# Side-chain replacements in an antibody Fv against an archaeal Sm domain-containing protein

Target, an Sm domain-containing protein from Archaea: MMRTGFTTEVNRLIGKKVTVFTQSGEEFSGILASLDIDTFSVILNDVELKDGKKIPKMILNGSNVKRMELRKAVVDLRRLAERIERVFPKMVQYNDEAGVIIVMNRIRVTENGVIEGSGLAAEKVSEIYNEFIKETLEEA

Starting Fv, heavy and light variable domains: VH: QITLKESGPTLVKPTQTLTLTCTFSGFSLSTAGFRVSWIRQPPGKALEWLASIYGDDTKFYNPSLKSRLTVTKDTSKNQVVLTMTNMDPVDTATYYCARNDDAGLDYWGQGTLVTVSS VL: DIQMTQSPSSLSTSVGDRVTITCRASQDIGNLLAWYQQKPGKAPKLLIYDADTLQSGVASRFSGSGSGTDFTFTISSLQPEDVATYFCQQYLLVLTTFGQGTKLEIK

This is the structural model for those sequences.
């Protein structure tokens, strides 16, 4: 019996940054290019190793794959709010308890990015978020 | 039709806690972008914003009153509750709840006059 | 806090006259300004948002203009039912603030 819900969820991971944990205890982070449902074999693009070496494409045998995690940056929203305020001075309010940044009373930003707002200001805030996340991931 | 209505006591003694309920219909706080705000107006004076609450429970308070204010919601009842502690005669005002969106406060309750006196 | 200074504080004029009310913000708020009408004993009614956009169902004699720090509200031809207090509001920040109001009366 096929599990169509499982296949659907796996397909949603294609193109996203993941970390694969192997049975031997290795960890590999890269862009999920493909996953074979029958074998759980995985193709990762742009893998960066701990020593800084980059591997353009890595194929992992499914028998060696223990688990896969969707990579998510730890987002320091207070620092992000400060970055946004450099561009939008006196227009930014940060609510630490709720984990939300409000820009121009219209643009809402969380750990997941801009969740409300449109127009040029929202696009600029989204660009700041993406740059901040890239820097955060590189520091980790 | 979109409506909001304030309910609660109209007379409060100094130092007591005021609790006001906003009951609304015709919209849901589950809809992105909407929030409910509490605003007061002392007789003959300007409007003063007190607090706002979003559907995801994000809350903002007027900094000058933050230690005295709590706003909560019950989304299933379409209600928002404002609590204000340590009431003083200077807090005598008409209290409004209103819907806020990106374009301002587009729907208001009728308001309730709260008098604080001994 | 963003201070909103409104002028005049009161105004008495005749039916059919053009009415102009101004509002000044203590910092640049872009176009994030609304105008409200409040009749005695009633809640405020939103007339204009984003400085110049008429709220649905509001008469076309009402208009707004301005950006940045200086804003103008206009009634092109005053009607008897326009007797009210009018205020501006900035909503650049969640900490929204209101002008003190302009009481409009008919001579």
């Amino acid at each position: 019996m096929m599990r169509t819900g499982f296949t659907t969820e796996v397909n949603r991971l294609i193109g996203k940054k993941v970390t694969v944990f192997t049975q031997s205890g290795e960890e590999f982070s890269g862009i999920l290019a493909s996953l074979d449902i029958d074998t759980f074999s995985v193709i990762l693009n742009d893998v960066e190793l701990k020593d800084g070496k980059k591997i353009p494409k890595m194929i992992l045998n499914g028998s060696n794959v223990k688990r896969m995690e969707l990579r998510k940056a730890v987002v320091d929203l207070r620092r992000l709010a400060e970055r946004i305020e450099r561009v939008f001075p006196k227009m930014v309010q940060y609510n630490d308890e709720a984990g939300v940044i409000i820009v121009m009373n219209r643009i809402r930003v969380t750990e997941n990015g801009v969740i409300e707002g449109s127009g040029l200001a929202a696009e600029k805030v989204s660009e700041i978020y993406n740059e901040f996340i890239k820097e955060t991931l590189e520091e980790a | 039709q979109i409506t909001l209505k304030e309910s609660g006591p109209t007379l409060v003694k100094p130092t007591q806690t005021l609790t006001l309920t906003c009951t609304f219909s015709g919209f849901s706080l589950s809809t992105a972008g909407f929030r409910v705000s509490w605003i007061r107006q002392p007789p003959g004076k300007a409007l003063e914003w007190l607090a706002s609450i979003y559907g995801d429970d994000t809350k903002f308070y007027n900094p000058s009153l933050k230690s005295r204010l709590t706003v909560t919601k019950d989304t299933s009842k379409n209600q928002v509750v404002l609590t204000m502690t340590n009431m003083d005669p200077v807090d005598t005002a008409t209290y409004y709840c209103a819907r806020n969106d990106d374009a301002g406060l587009d729907y208001w309750g009728q308001g309730t006059l709260v008098t604080v006196s001994s | 806090d963003i201070q909103m200074t409104q002028s005049p504080s009161s105004l008495s004029t005749s039916v059919g006259d053009r009415v102009t009310i101004t509002c000044r913000a203590s910092q640049d708020i872009g176009n994030l300004l609304a105008w409200y009408q409040q009749k005695p004993g009633k809640a405020p009614k939103l007339l204009i948002y984003d400085a110049d956009t008429l709220q649905s169902g509001v008469a076309s004699r009402f208009s707004g203009s301005g950006s940045g720090t200086d804003f103008t509200f206009t009634i092109s031809s005053l009607q008897p039912e326009d007797v009210a207090t009018y205020f501006c509001q900035q909503y650049l920040l969640v900490l929204t603030t209101f002008g003190q109001g302009t009481k409009l009366e008919i001579k």

The modelled site on the target comprises strand residues Q93, Y94, N95, V100, I102, R106 and R108, loop residues P89, K90, M91, M104, N105 and E116, and helix residue A98. Antibody residues are marked heavy or light and numbered sequentially along each chain.

All structures and outcomes here come from computation, and none from experiment. The starting Fv, which cannot be placed reliably on the target, serves as the current lead until a design outranks it.

## Light Y91D

What happens when aspartate replaces this CDR-L3 tyrosine?

Prediction: Binding is expected to weaken. Neither design has a dependable pose, so contacts cannot explain why.

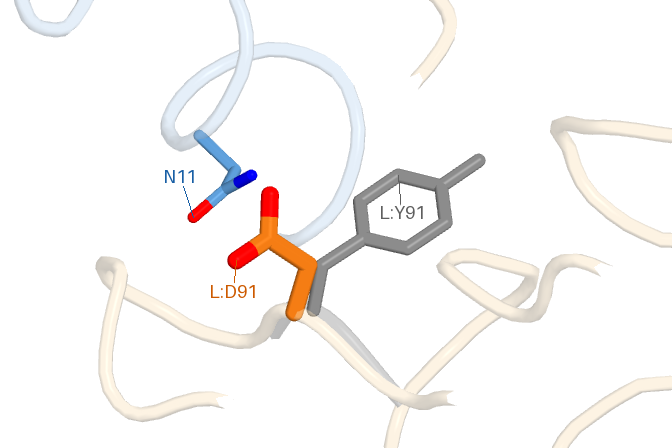
Light Y91D near target N11, with the old binder laid onto the new pose, the old side chain gray, the new one orange and target residues blue. Throughout, dashed lines are the polar contacts of just the one model drawn; only those that persist from model to model count as bonds in the text.

## Heavy Y54E

How does glutamate compare with tyrosine here in CDR-H2?

Prediction: Computed affinity falls. An aromatic ring gives way to a negative charge, but the placement is uncertain with either.

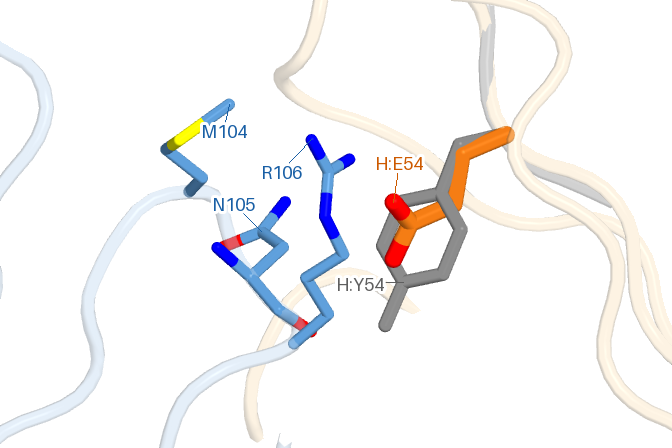
Heavy Y54E with target M104, N105 and R106, the old binder laid onto the new pose.

## Light L92W

What does tryptophan do in place of this CDR-L3 leucine?

Prediction: The replacement is predicted to impair binding. Without a reliable pose, the added bulk cannot be tied to any contact.

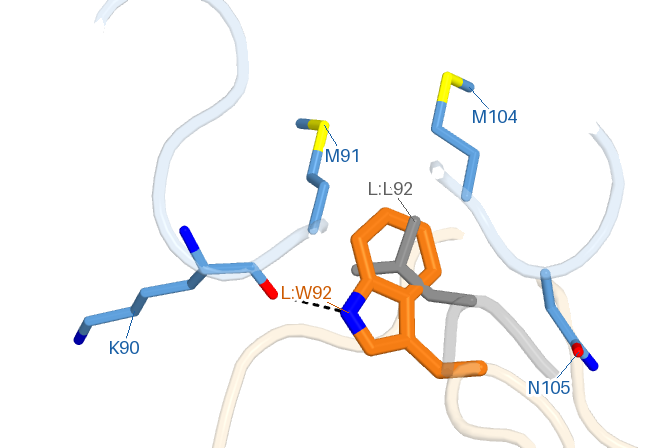
Light L92W with target K90, M91, M104 and N105.

## Heavy G33E

How does the design fare with glutamate for glycine in CDR-H1?

Prediction: Modelled affinity falls. Glutamate adds charge and restricts the backbone, but the unsettled pose leaves the cause open.

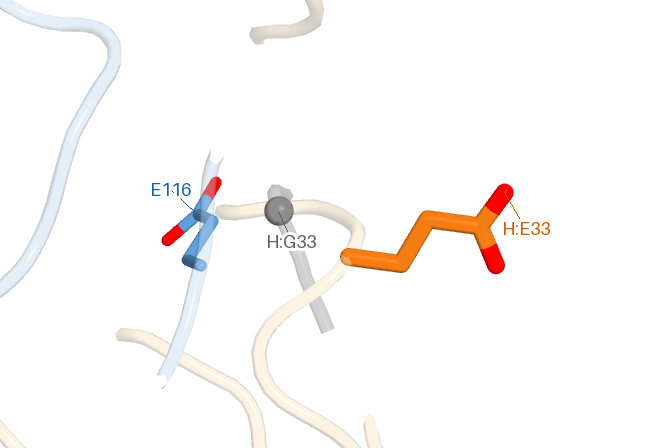
Heavy G33E with target E116.

## Heavy F60R

What follows when this CDR-H2 phenylalanine becomes arginine?

Prediction: Arginine is expected to impair binding. A flexible cation replaces a hydrophobic ring, and the Fv still docks unconvincingly.

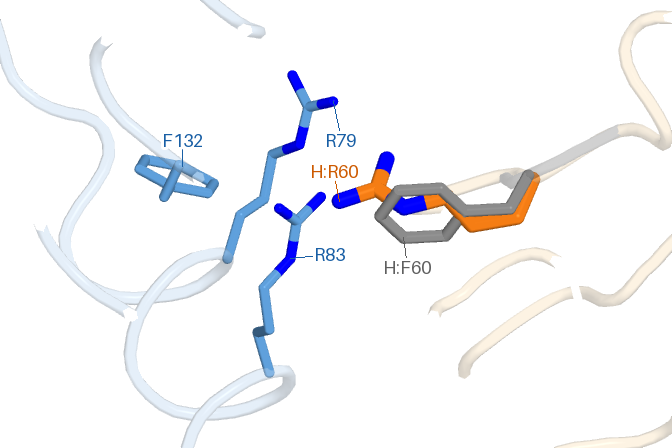
Heavy F60R with target R79, R83 and F132, the old binder laid onto the new pose.

## Light L93I

Does moving a side-chain branch in CDR-L3 matter?

Prediction: Predicted affinity falls, again with no trustworthy contacts to explain it. The starting Fv remains the current lead.

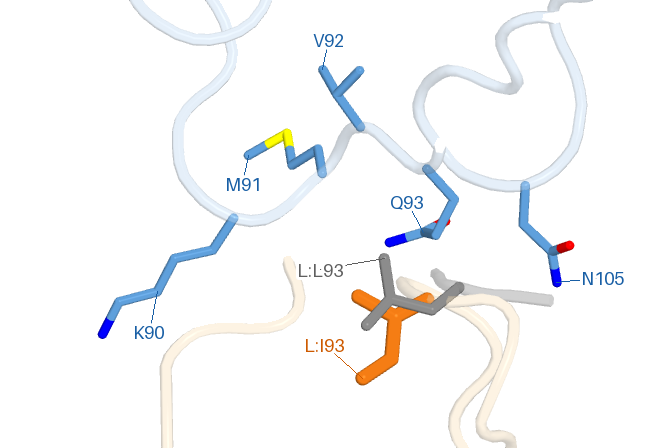
Light L93I with target K90, M91, V92, Q93 and N105.

## Heavy F60W

How does tryptophan compare with phenylalanine at this CDR-H2 position?

Prediction: The replacement is predicted to improve binding and is carried forward. The Fv now takes a well-defined pose, with heavy W60 lying against target Q93, Y94, N95 and I102. The broad indole ring probably covers this strand surface better than phenylalanine or arginine can.

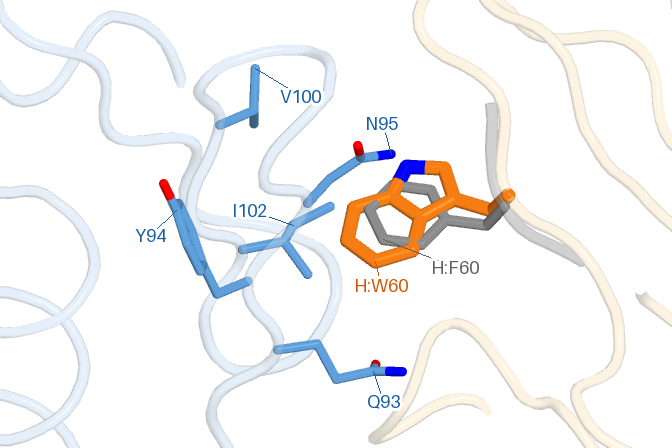
Heavy F60W with target Q93, Y94, N95, V100 and I102.

## Heavy Y54H

With heavy W60 in place, what does histidine do at heavy 54?

Prediction: Computed affinity falls sharply. In the current lead, heavy Y54 rests against target R108, whereas the histidine design has no reliable pose. Tyrosine's larger, electron-rich ring is plausibly the better partner for arginine.

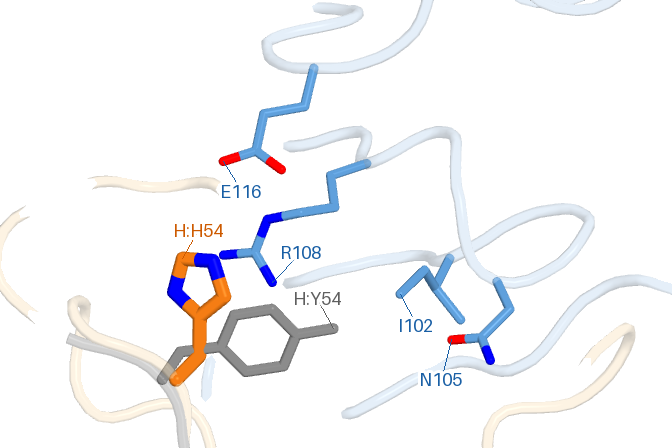
Heavy Y54H laid onto the earlier design's pose, with target I102, N105, R108 and E116.

## Heavy Y54D

How does aspartate fare at the same position?

Prediction: It is predicted to impair binding severely. The pose that holds heavy Y54 against target R108 becomes uncertain. Although an acid could in principle pair with arginine, aspartate, glutamate and histidine all trail tyrosine, suggesting that a broad aromatic face matters more than charge.

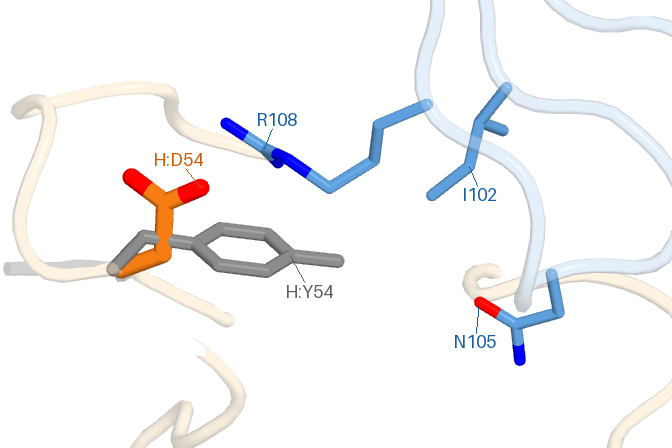
Heavy Y54D laid onto the earlier design's pose, with target I102, N105 and R108.

## Light L92V

What comes of shortening this CDR-L3 leucine to valine?

Prediction: Modelled affinity rises, making this design the current lead. Light V92 keeps leucine's contact with target M91 and its backbone-to-backbone hydrogen bond with target N105, but no longer touches target M104. The contacts alone do not explain the gain; a compact residue may simply fit more easily.

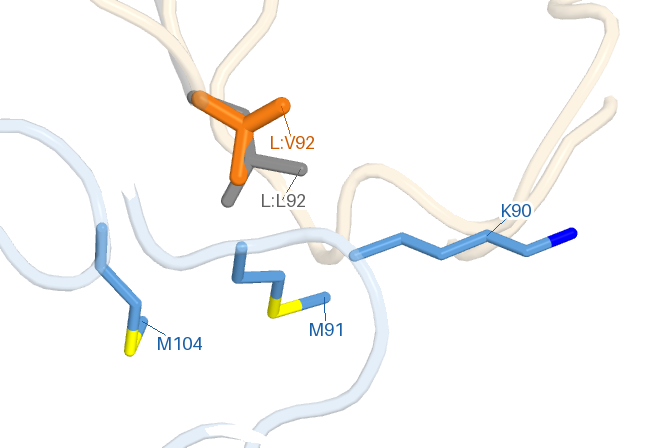
Light L92V with target K90, M91 and M104.

## Light Q27F

What is the effect of phenylalanine in place of this CDR-L1 glutamine?

Prediction: Predicted affinity falls steeply. Light Q27 lies against target K90 and hydrogen-bonds to its backbone. A phenylalanine side chain cannot make that bond, which may be why the Fv loses its defined placement.

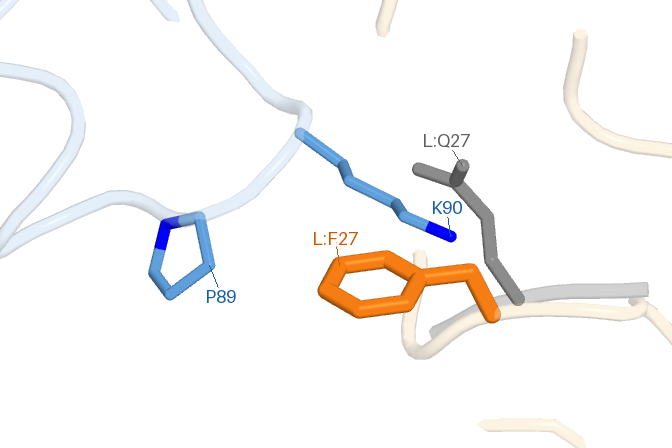
Light Q27F with target P89 and K90.

## Light Y91D

How does this replacement fare in a design carrying heavy W60 and light V92?

Prediction: This time it is predicted to improve binding, and it is kept. Light Y91 bonds to target N105 through its own backbone. Light D91 retains that hydrogen bond, adds another to target N105 and forms a salt bridge with target R106.

The same replacement lowers predicted affinity in the starting Fv, so the carboxylate probably helps only when the rest of the interface holds it near these partners.

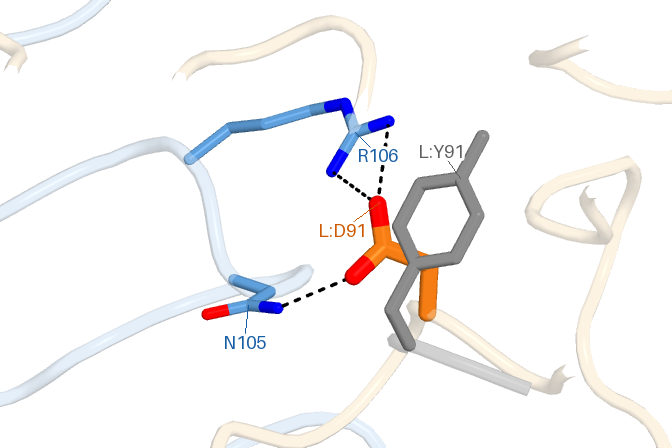
Light Y91D with target N105 and R106.

## Light G30V

What happens when this CDR-L1 glycine becomes valine?

Prediction: Computed affinity rises, and valine joins the current lead. Glycine only grazes target M91, while valine packs against it, and light D28 gains contact with it too. Fuller burial of the hydrophobic methionine is a likely reason.

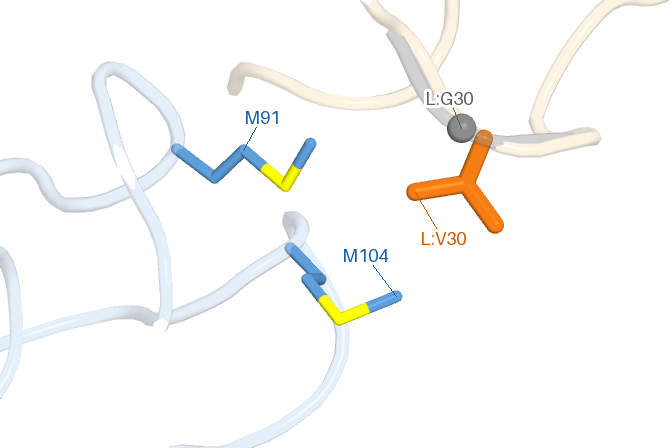
Light G30V with target M91 and M104.

## Heavy R35Y

How does tyrosine compare with arginine here in CDR-H1?

Prediction: A large fall in affinity is predicted. Heavy R35 hydrogen-bonds to target N105, and with tyrosine the pose is no longer dependable. The rigid ring presumably cannot reproduce arginine's reach and bonding geometry.

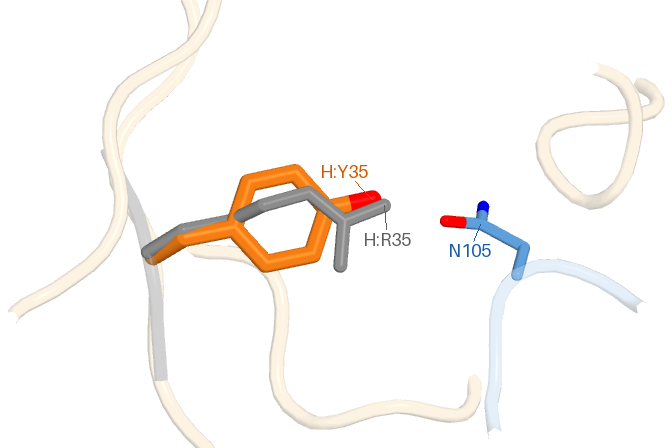
Heavy R35Y laid onto the earlier design's pose, with target N105.

## Light V30R

What does arginine do in place of the valine at light 30?

Prediction: Expected affinity is about unchanged, so valine stays. Arginine keeps the contact with target M91 and also reaches target F88 and M104. The cost of confining a long, charged side chain may offset the wider contact.

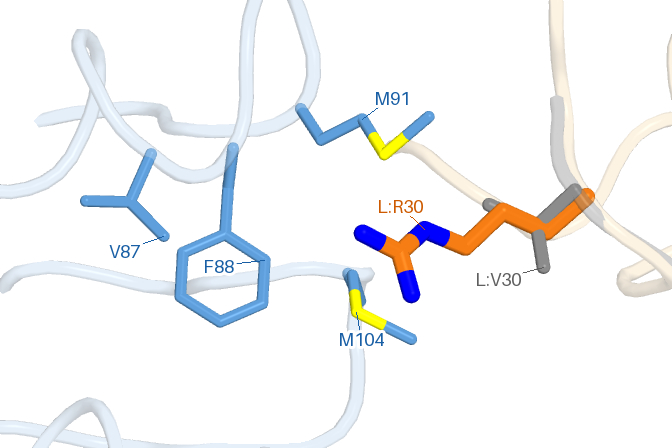
Light V30R with target V87, F88, M91 and M104.

## Light L95N

What follows when this CDR-L3 leucine becomes asparagine?

Prediction: Asparagine is predicted to improve binding and is carried forward. Leucine hardly meets target Q93, whereas light N95 hydrogen-bonds to it. An amide seems to suit that polar neighbour better than a hydrocarbon of similar size.

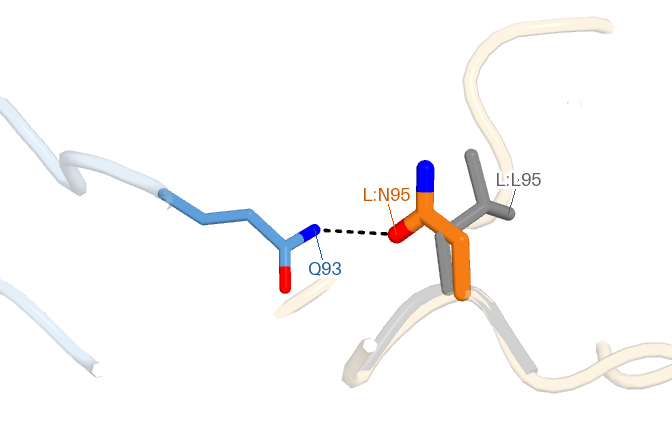
Light L95N with target Q93.

## Light V92F

How does phenylalanine compare with valine at light 92?

Prediction: Modelled affinity falls, and valine is retained. Light F92 preserves the packing with target M91 and the backbone bond with target N105. However, light Q27 loses both its hydrogen bond and its packing with target K90, and light D28 loses contact with target M91. The ring may displace neighbouring CDR-L1, a size effect consistent with tryptophan trailing leucine and leucine trailing valine.

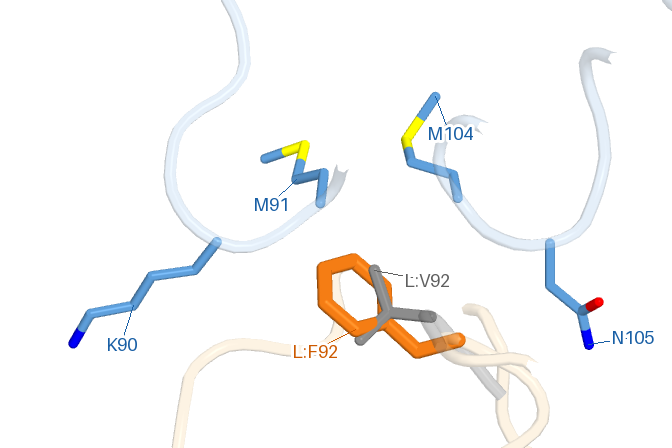
Light V92F with target K90, M91, M104 and N105.

## Heavy F60W + light G30V + light Y91D + light L92V + light L95N

The best design overall carries these replacements: VH: QITLKESGPTLVKPTQTLTLTCTFSGFSLSTAGFRVSWIRQPPGKALEWLASIYGDDTKWYNPSLKSRLTVTKDTSKNQVVLTMTNMDPVDTATYYCARNDDAGLDYWGQGTLVTVSS VL: DIQMTQSPSSLSTSVGDRVTITCRASQDIVNLLAWYQQKPGKAPKLLIYDADTLQSGVASRFSGSGSGTDFTFTISSLQPEDVATYFCQQDVLVNTTFGQGTKLEIK

Its predicted affinity is far above that of the starting Fv, and its interface is modelled with confidence.

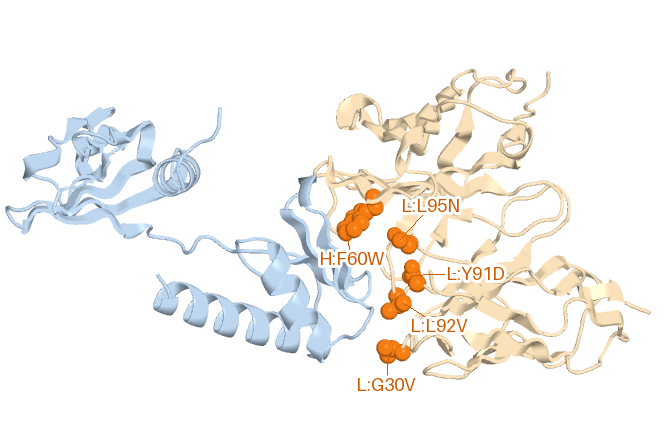
The whole final complex, with the target pale blue, the binder pale orange and side chains that differ from the start as orange spheres.

## What this target wants from a binder

In CDR-H2, the predictions favor broad aromatic side chains: tryptophan at heavy 60 over target Q93, Y94, N95 and I102, and tyrosine at heavy 54 against target R108.

Polar parts of the site are best served by matching partners. Heavy R35 and light D91 bond to target N105, light D91 pairs with target R106, light N95 bonds to target Q93, and light Q27 reaches the backbone of target K90. Heavy D56 and light D50 form salt bridges with target R108 and R106, respectively, though no design tests them.

Around target M91, the predictions favor compact hydrophobic residues, with valine at light 92 and light 30; arginine does about as well at the latter. The backbone of light 91 to 94 also hydrogen-bonds to target Q93, N105 and R106, so that loop's shape is probably worth preserving.

The predictions argue most strongly against histidine or aspartate at heavy 54, tyrosine at heavy 35 and phenylalanine at light 27. They also disfavor bulky rings at light 92, where a side chain can keep its own contacts while its neighbours lose theirs.